# Side-chain replacements in a minibinder against an SRPBCC family protein

The target, an SRPBCC family protein from a Deltaproteobacteria bacterium: MAQASRSVTVNVPPEKMFDVIVDYEKYPEFLPEVKKVKIEAGQGSIKEVTYTVDIKAKVINYTLKHTAERPNKLSWTMIKGEMMKGNDGSWVLKAGTQPGTTDATYTIDLKLSSLVPGFIEKALAEQSLPGLLTNFKNRAEKLNPKNA

The starting minibinder, 71 residues long: MSEEELLEKEKEEAKTYILLGFRYFRELEKSGGDPDNPETIKEFRKDVRRKMKKFGITEEELEEARKKARE

Predicted structure:
């Protein structure tokens, strides 16, 4: 089991950051490890989303149940997953200290099959987090540029 | 499931574990990354030897896993 949490300040308001986070099928455009995303089912605040992700050792598929509380929180639990025993997590978004910014906190609790070496599980949960958050920050800021 | 079938399943699971580790380090090297922690590789190699002894994985089978990791 690997648990990790990390925060980033994003130069867009919470509503804009949230809309990037829930635009699941666009993830392959800015997250290199994500090969495909498909919304399988859901209406309103609840969606079931299947991800195809390259974890270096293998390309795996997993399906998460997302619960959206726009614009402040997205949470998920696992429905099913290849070589995965659990995947629970959240984005929590708060207005930042500067106007028009967001303090975003990403939290994940990941448990892979014992078939997967533990250092891979740790890398997915802990070591990939800085790059993941940077990619979401850059995406949100690119789509919502401030006037210069 | 017979005892023989269970042992063969556990051996195949250990081979999968080994293959995934080999692929991870291979892909990390291909992306131009350095191994994050040289102790991680050392610990993985110890795990491999322990599983080989426990489940009767041969050096030939280990080399097959190493070759598959390059594919």
């Amino acid at each position: 089991m690997a648990q990790a949490s990390r925060s980033v300040t994003v130069n867009v308001p919470p509503e804009k950051m949230f809309d990037v986070i829930v635009d699941y099928e666009k993830y392959p455009e800015f997250l290199p490890e994500v090969k495909k995303v498909k919304i399988e089912a859901g209406q309103g605040s609840i969606k079931e989303v299947t991800y195809t992700v390259d974890i270096k050792a293998k390309v795996i598929n997993y399906t998460l149940k997302h619960t959206a509380e726009r614009p402040n929180k997205l949470s998920w639990t696992m429905i099913k997953g290849e070589m995965m025993k659990g995947n629970d997590g959240s984005w929590v978004l708060k207005a930042g200290t500067q106007p028009g910014t967001t303090d975003a906190t990403y939290t994940i609790d990941l448990k892979l099959s014992s078939l997967v070496p533990g250092f891979i599980e740790k890398a997915l949960a802990e070591q990939s987090l800085p790059g993941l958050l940077t990619n979401f920050k850059n995406r949100a800021e690119k789509l919502n540029p401030k006037n210069a | 499931m017979s005892e023989e079938e269970l042992l063969e399943k556990e051996k195949e699971e250990a081979k999968t574990y080994i293959l995934l580790g080999f692929r991870y380090f291979r892909e990390l090297e291909k992306s131009g990354g350095d191994p994050d922690n040289p102790e991680t590789i050392k610990e993985f190699r110890k795990d491999v030897r322990r599983k080989m002894k426990k489940f009767g994985i041969t050096e030939e089978e280990l080399e097959e896993a190493r070759k598959k990791a390059r594919e």

The site joins a polar stretch of the target around Lys56, Ala57 and Lys58 to a hydrophobic surface formed by Met83, Leu115, Val116, Pro117, Phe119 and Ile120. The binder's first helix lies across both, and its second helix reaches target Phe119.

Every structure and outcome here comes from computation, and no affinity is measured. Each variant is made from, and compared with, the baseline, meaning the best design so far.

## L20W+Y24M

What does L20W+Y24M do to the starting design?

Prediction: Computed binding goes down sharply. In the baseline, binder Leu20 rests against target Ala57, Lys58, Met83 and Val116, while binder Tyr24 spans target Lys56, Ala57, Phe119 and Ile120. The variant cannot be placed reliably. Tryptophan may crowd the first spot, or methionine may cover the second less well than a ring.

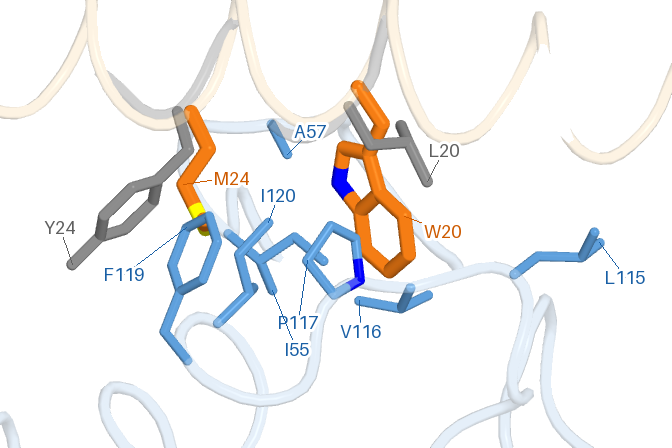
L20W+Y24M is laid onto the baseline pose near target Ala57, Val116 and Phe119, with old side chains gray, new ones orange and target residues blue. Dashes in these pictures mark polar contacts in a single prediction; the text goes by what most predictions agree on, which may be fewer bonds.

## Y17W+E27R

How does the first helix respond to Y17W+E27R?

Prediction: The pair is predicted to improve binding, and this variant becomes the baseline. Where binder Glu27 only leans on target Lys56, arginine adds a hydrogen bond to that residue's backbone and a salt bridge with target Asp54. Binder Trp17 keeps the tyrosine's contacts with target Leu115 and Pro117 but gives up Val116, and binder Thr16 now meets target Leu115. A positive charge near the target's aspartate is a plausible benefit, though neither replacement is tested alone.

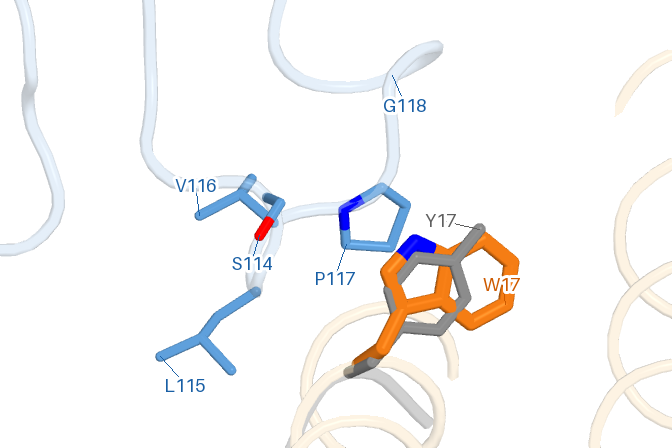
Y17W is shown beside target Leu115, Val116 and Pro117.

## W17V+L20Q+R27E

What follows from W17V+L20Q+R27E?

Prediction: This is a far poorer predicted binder, with no dependable pose. Valine offers target Leu115 and Pro117 less surface than tryptophan, glutamine brings a polar group toward target Met83 and Val116, and glutamate cannot pair with target Asp54. Any of these could contribute.

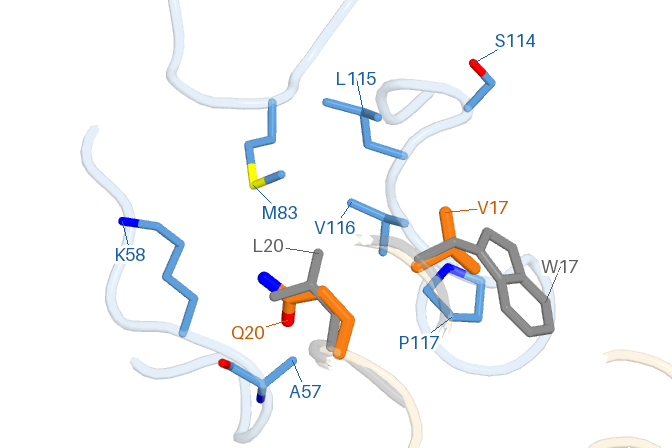
W17V+L20Q is drawn on the baseline pose with target Met83, Leu115 and Pro117.

## W17Y+R27Y

How do two tyrosines, W17Y+R27Y, compare with the baseline?

Prediction: Predicted affinity falls. Binder Tyr17 regains target Val116, but binder Tyr27 only rests on target Lys56, without the backbone hydrogen bond or the bridge to target Asp54. Binder Thr16 and Leu28 also lose their contacts. This fits a useful role for the arginine, although the two positions again change together.

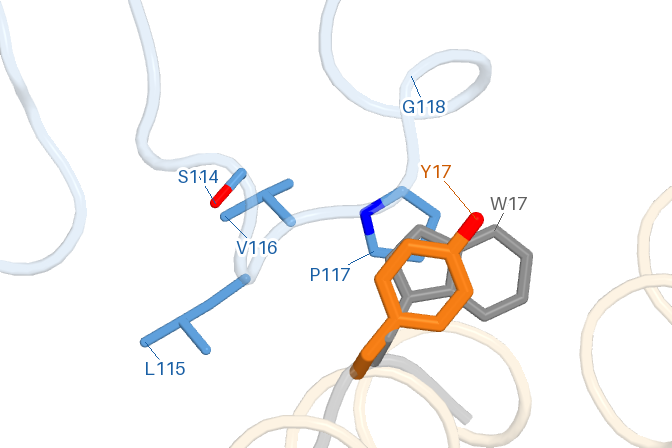
W17Y appears next to target Leu115, Val116 and Pro117.

## R23V+D34Y

What happens with R23V+D34Y, one in a helix and one in a loop?

Prediction: Predicted binding is greatly reduced. The binder adopts another pose, in which its Val23 touches target Lys56 instead of the arginine's partner, Ala57. Binder loop position 34 has no lasting contact either way. Valine branches close to the backbone and suits helices poorly, which may matter here.

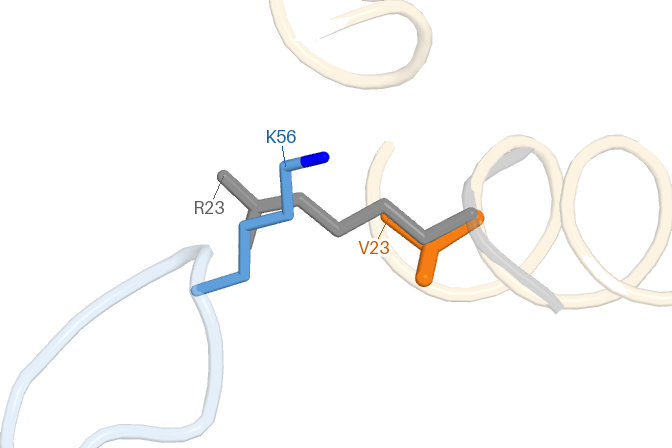
R23V is shown by target Lys56, with the old binder laid onto the new pose.

## L20Y+Y24K+R27V

Where does L20Y+Y24K+R27V take the design?

Prediction: Computed binding drops steeply, and no trustworthy pose emerges. Tyrosine may fit badly between target Ala57, Met83 and Val116. Lysine trades a ring for a positive charge near target Lys56, and valine cannot form the salt bridge to target Asp54. Their effects cannot be separated.

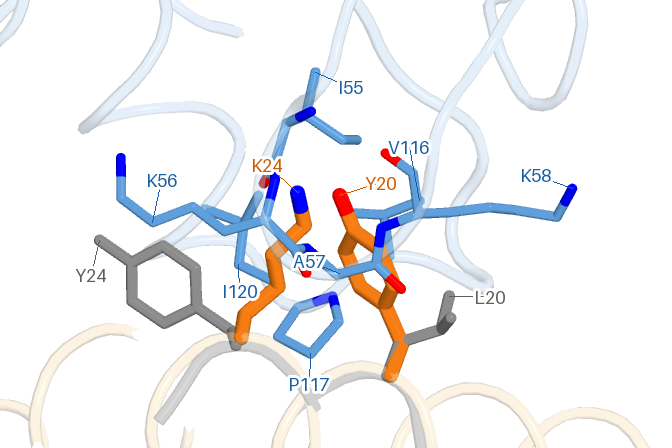
L20Y+Y24K is laid onto the baseline pose near target Lys56, Val116 and Ile120.

## Y24Q+R27D+D34E

What is the effect of Y24Q+R27D+D34E?

Prediction: The set is predicted to impair binding severely. In a different pose, binder Gln24 meets target Leu124 and none of the tyrosine's former partners. Binder Asp27 pairs with target Lys56 in place of the bridge to Asp54, while binder Glu34 stays off the interface. The new salt bridge apparently cannot make up for what is lost.

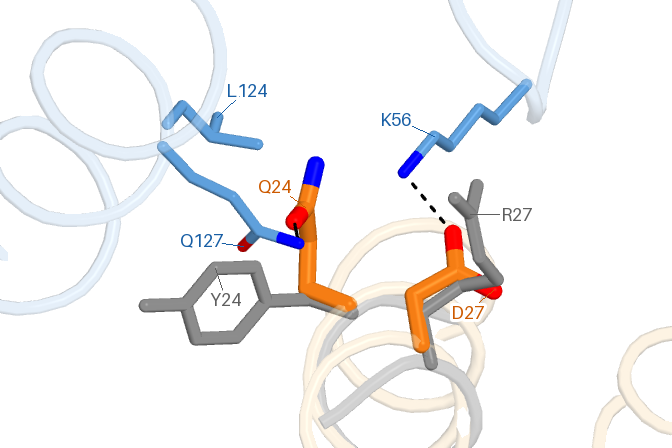
Y24Q+R27D appears with target Lys56 and Leu124, the old binder overlaid on the new pose.

## L20Y+N37M+R45L

How does L20Y+N37M+R45L fare?

Prediction: Predicted affinity falls a long way. Binder Tyr20 touches target Lys58 and Met83 but loses Ala57 and Val116. The binder's Glu13 and Trp17 gain contacts, while its Thr16 leaves target Leu115 and its Tyr24 leaves target Ile120. The larger ring may disturb nearby packing, though binder positions 37 and 45, which make no steady contact, could act through the fold.

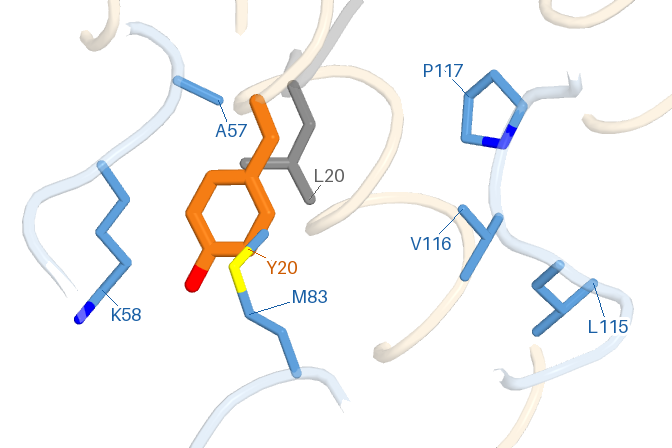
L20Y is shown among target Ala57, Lys58, Met83 and Val116.

## S31E+P38G+G56D

What comes of S31E+P38G+G56D?

Prediction: Computed binding goes up, and all three replacements enter the baseline. Binder Ser31 has no steady partner, whereas glutamate there forms a salt bridge with target Lys56. The binder's loop residues Gly38 and Asp56 stay clear of the target, like their predecessors. The new charge pair is the most visible explanation, but the loop replacements may contribute too.

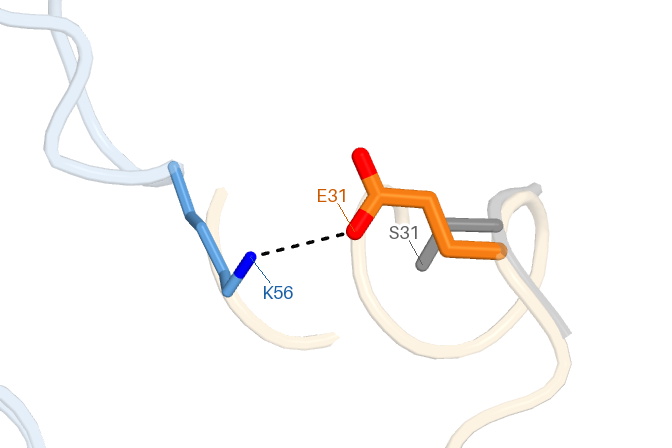
S31E is shown with target Lys56.

## F25L+L28H+F44M

What does F25L+L28H+F44M change?

Prediction: The variant is a much poorer predicted binder. In the baseline, binder Phe25 and Phe44 both press against target Phe119, and binder Leu28 lies along target Lys56. In the variant's different pose, binder Leu25 and His28 lack steady contacts and binder Met44 meets target Ile120. Breaking up the aromatic cluster may remove an anchor.

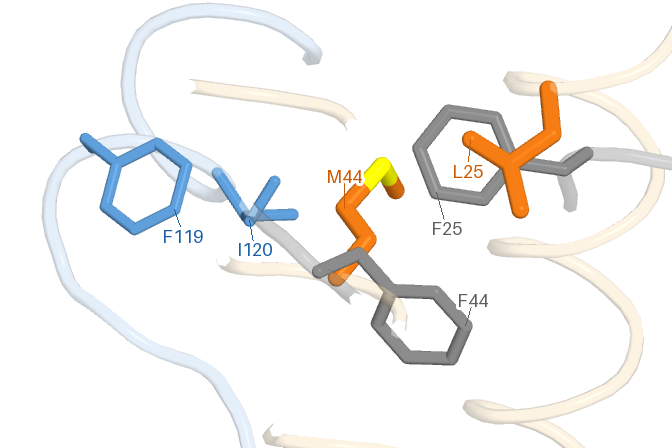
F25L+F44M appears beside target Phe119 and Ile120.

## R23K+F25D

How does the interface take R23K+F25D?

Prediction: Predicted binding is heavily reduced, and the binder's placement is uncertain. Lysine preserves the positive charge near target Ala57, but aspartate puts a charge where a ring meets target Phe119. The latter is chemically the harsher replacement and the likelier cause, though it is not isolated.

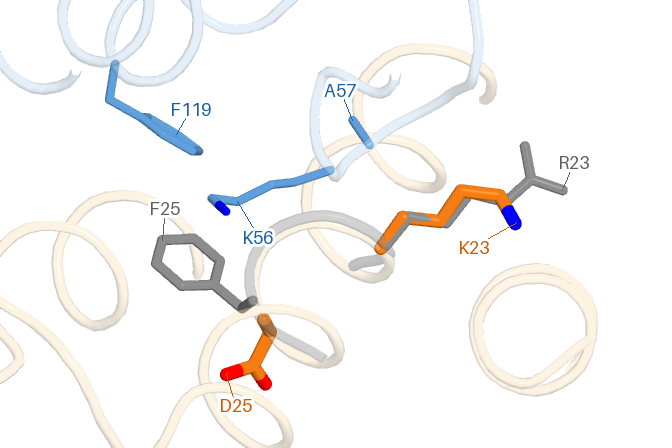
R23K+F25D is drawn on the baseline pose with target Lys56, Ala57 and Phe119.

## R23V+F44M

What happens when the replacements are paired as R23V+F44M?

Prediction: Computed binding goes far down. Binder position 23 moves from target Ala57 to Lys56, and binder position 44 from target Phe119 to Ile120. As the pose shifts, binder Leu20 loses target Met83 and Val116. New contacts by binder Glu13 and Thr16 seem a poor exchange for that hydrophobic packing.

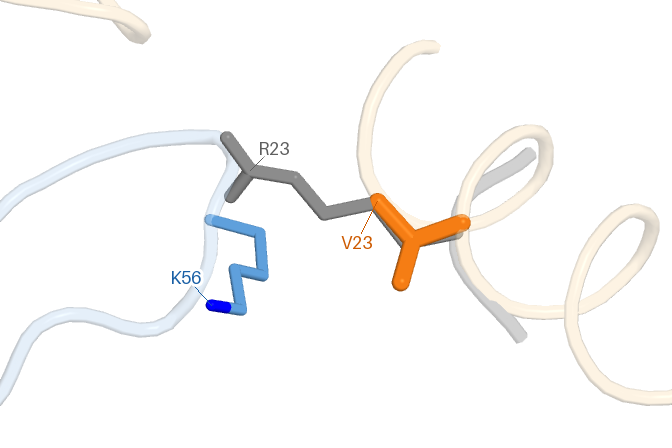
R23V appears near target Lys56, the old binder overlaid on the new pose.

## L20K+L28F

What results from exchanging two leucines in L20K+L28F?

Prediction: Predicted affinity falls sharply, leaving no reliable pose. Lysine would bring a charge against target Met83 and Val116, where shedding its water is likely to be costly. Phenylalanine adds bulk beside target Lys56 and may also interfere.

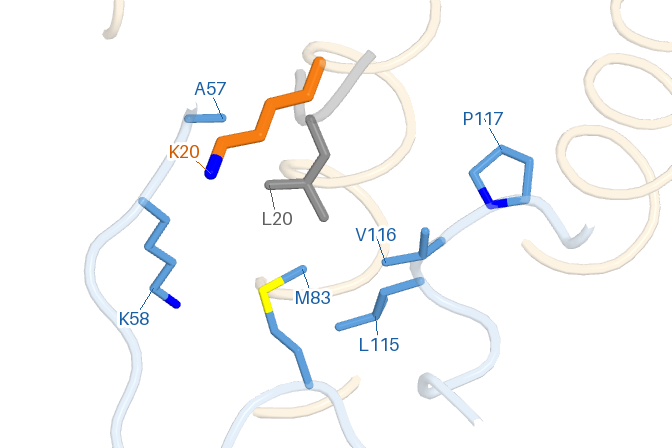
L20K is shown with target Ala57, Met83 and Val116.

## L20S+R23L+L28M

How does L20S+R23L+L28M compare?

Prediction: It is a poorer predicted binder. Binder Ser20 trades the leucine's hydrophobic contacts for a hydrogen bond to the backbone of target Leu115, and binder Leu23 keeps target Ala57. Binder Met28 loses target Lys56, whose positive charge now lies close to that of binder Arg27. Lost packing and repulsion may outweigh the new bond.

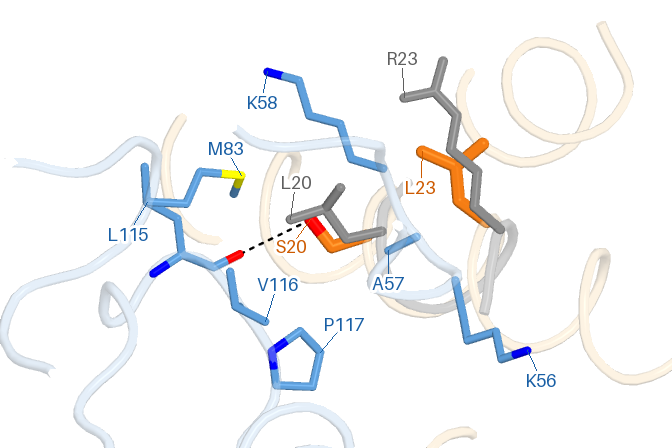
L20S+R23L appears among target Ala57, Met83 and Leu115.

## L20H+Y24F+T40P

What does L20H+Y24F+T40P do?

Prediction: It is predicted to impair binding greatly. Binder His20 keeps target Ala57 and Met83 and hydrogen-bonds to the backbone of target Leu115, but loses Val116. Binder Phe24 loses target Ala57, and binder Pro40 no longer reaches target Phe119. Beyond this thinner packing, proline may distort the second helix.

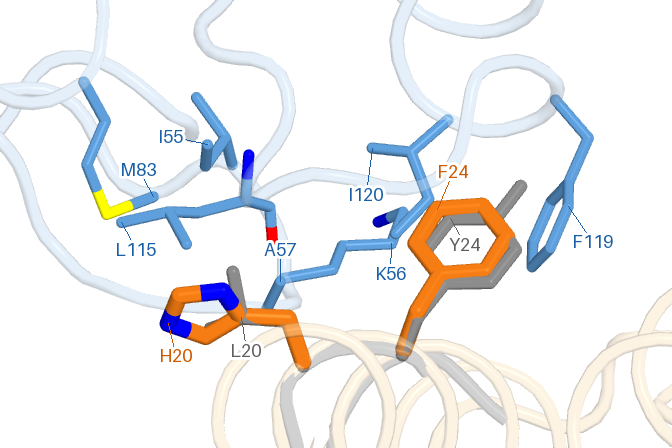
L20H+Y24F is shown near target Ala57, Leu115 and Phe119.

## R23L+L28D+F44V

Where does R23L+L28D+F44V lead?

Prediction: Computed binding declines steeply. The binder sits differently, with its Leu23 against target Lys56 and Ala57. Binder Asp28 makes no steady contact, despite carrying the opposite charge to target Lys56. Binder Val44 meets target Ile120 instead of Phe119, as methionine does there, suggesting that the ring helps set the pose.

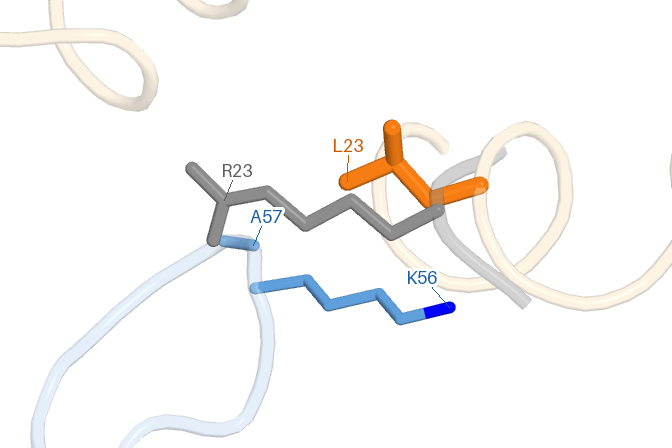
R23L is shown by target Lys56 and Ala57, with the old binder laid onto the new pose.

## T16M+Y24R+E31L

What is the outcome of T16M+Y24R+E31L?

Prediction: Predicted binding is much reduced, and the pose is unresolved. Arginine puts a positive charge where the tyrosine spans target Lys56 and Phe119, and leucine cannot keep the glutamate's salt bridge to that lysine. Both are plausible costs, while the effect of methionine near target Leu115 is unknown.

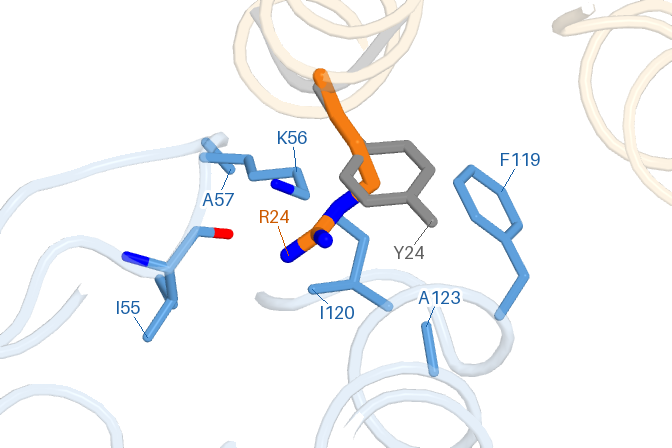
Y24R is laid onto the baseline pose beside target Lys56, Phe119 and Ile120.

## R23Y+T40W

How do the added rings of R23Y+T40W affect the design?

Prediction: Predicted affinity falls by a wide margin. Binder Trp40 keeps target Phe119 and adds Lys122, while binder Tyr23 meets target Lys56 instead of Ala57. The pose shifts, so that binder Glu13 and Thr16 reach target Met83 and binder Leu20 loses target Met83 and Val116. The extra bulk may push the helices out of position.

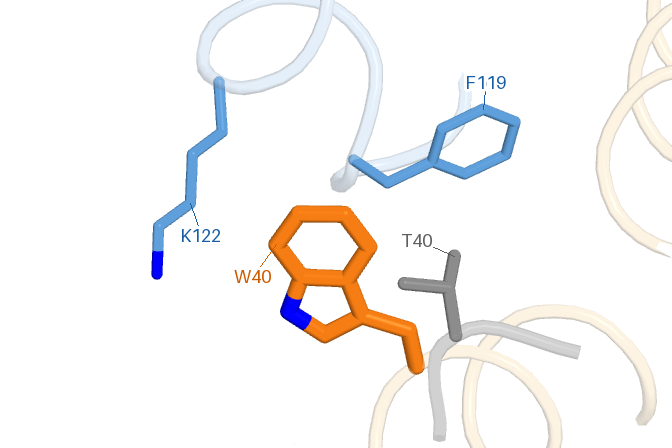
T40W appears with target Phe119 and Lys122.

## Y17W+E27R+S31E+P38G+G56D

The best design overall carries these five replacements and is a better predicted binder than the start, with a confidently modelled interface.

Its sequence: MSEEELLEKEKEEAKTWILLGFRYFRRLEKEGGDPDNGETIKEFRKDVRRKMKKFDITEEELEEARKKARE

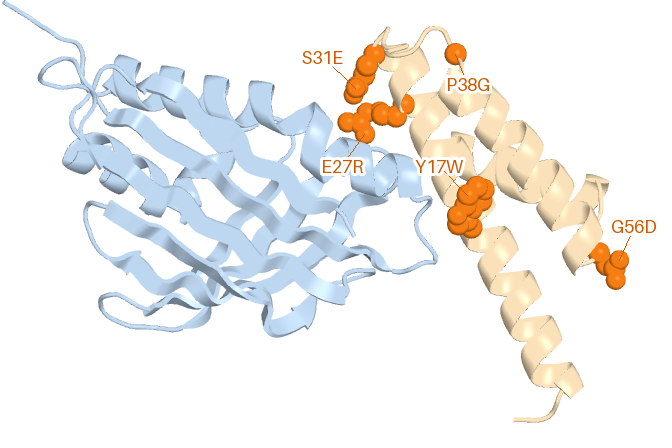
The whole final complex shows the target in pale blue and the binder in pale orange, with side chains that differ from the start as orange spheres.

What does this target want from a binder?

The predictions favor a hydrophobic center. Binder Leu20 supplies a medium-sized nonpolar side chain for target Ala57, Met83 and Val116, and the ring of binder Tyr24 links target Lys56 and Ala57 to Phe119 and Ile120. Binder Phe25, Phe44 and the small Thr40 gather around target Phe119. Nearby, binder Glu13, Thr16 and the broad ring of Trp17 cover target Leu115, and the long side chain of binder Arg23 lies on target Ala57.

At the polar edge they favor complementary charges: binder Arg27 for target Asp54, and binder Glu31 for target Lys56, with binder Leu28 alongside that lysine.

They disfavor variants that put bulky, polar or charged residues at binder position 20, replace Tyr24 or Arg23, remove the rings at 25 and 44, or place proline or tryptophan at 40. Since every variant combines replacements, these preferences are inferences. Throughout, new contacts gained at the expense of the central packing come with poorer predicted binding.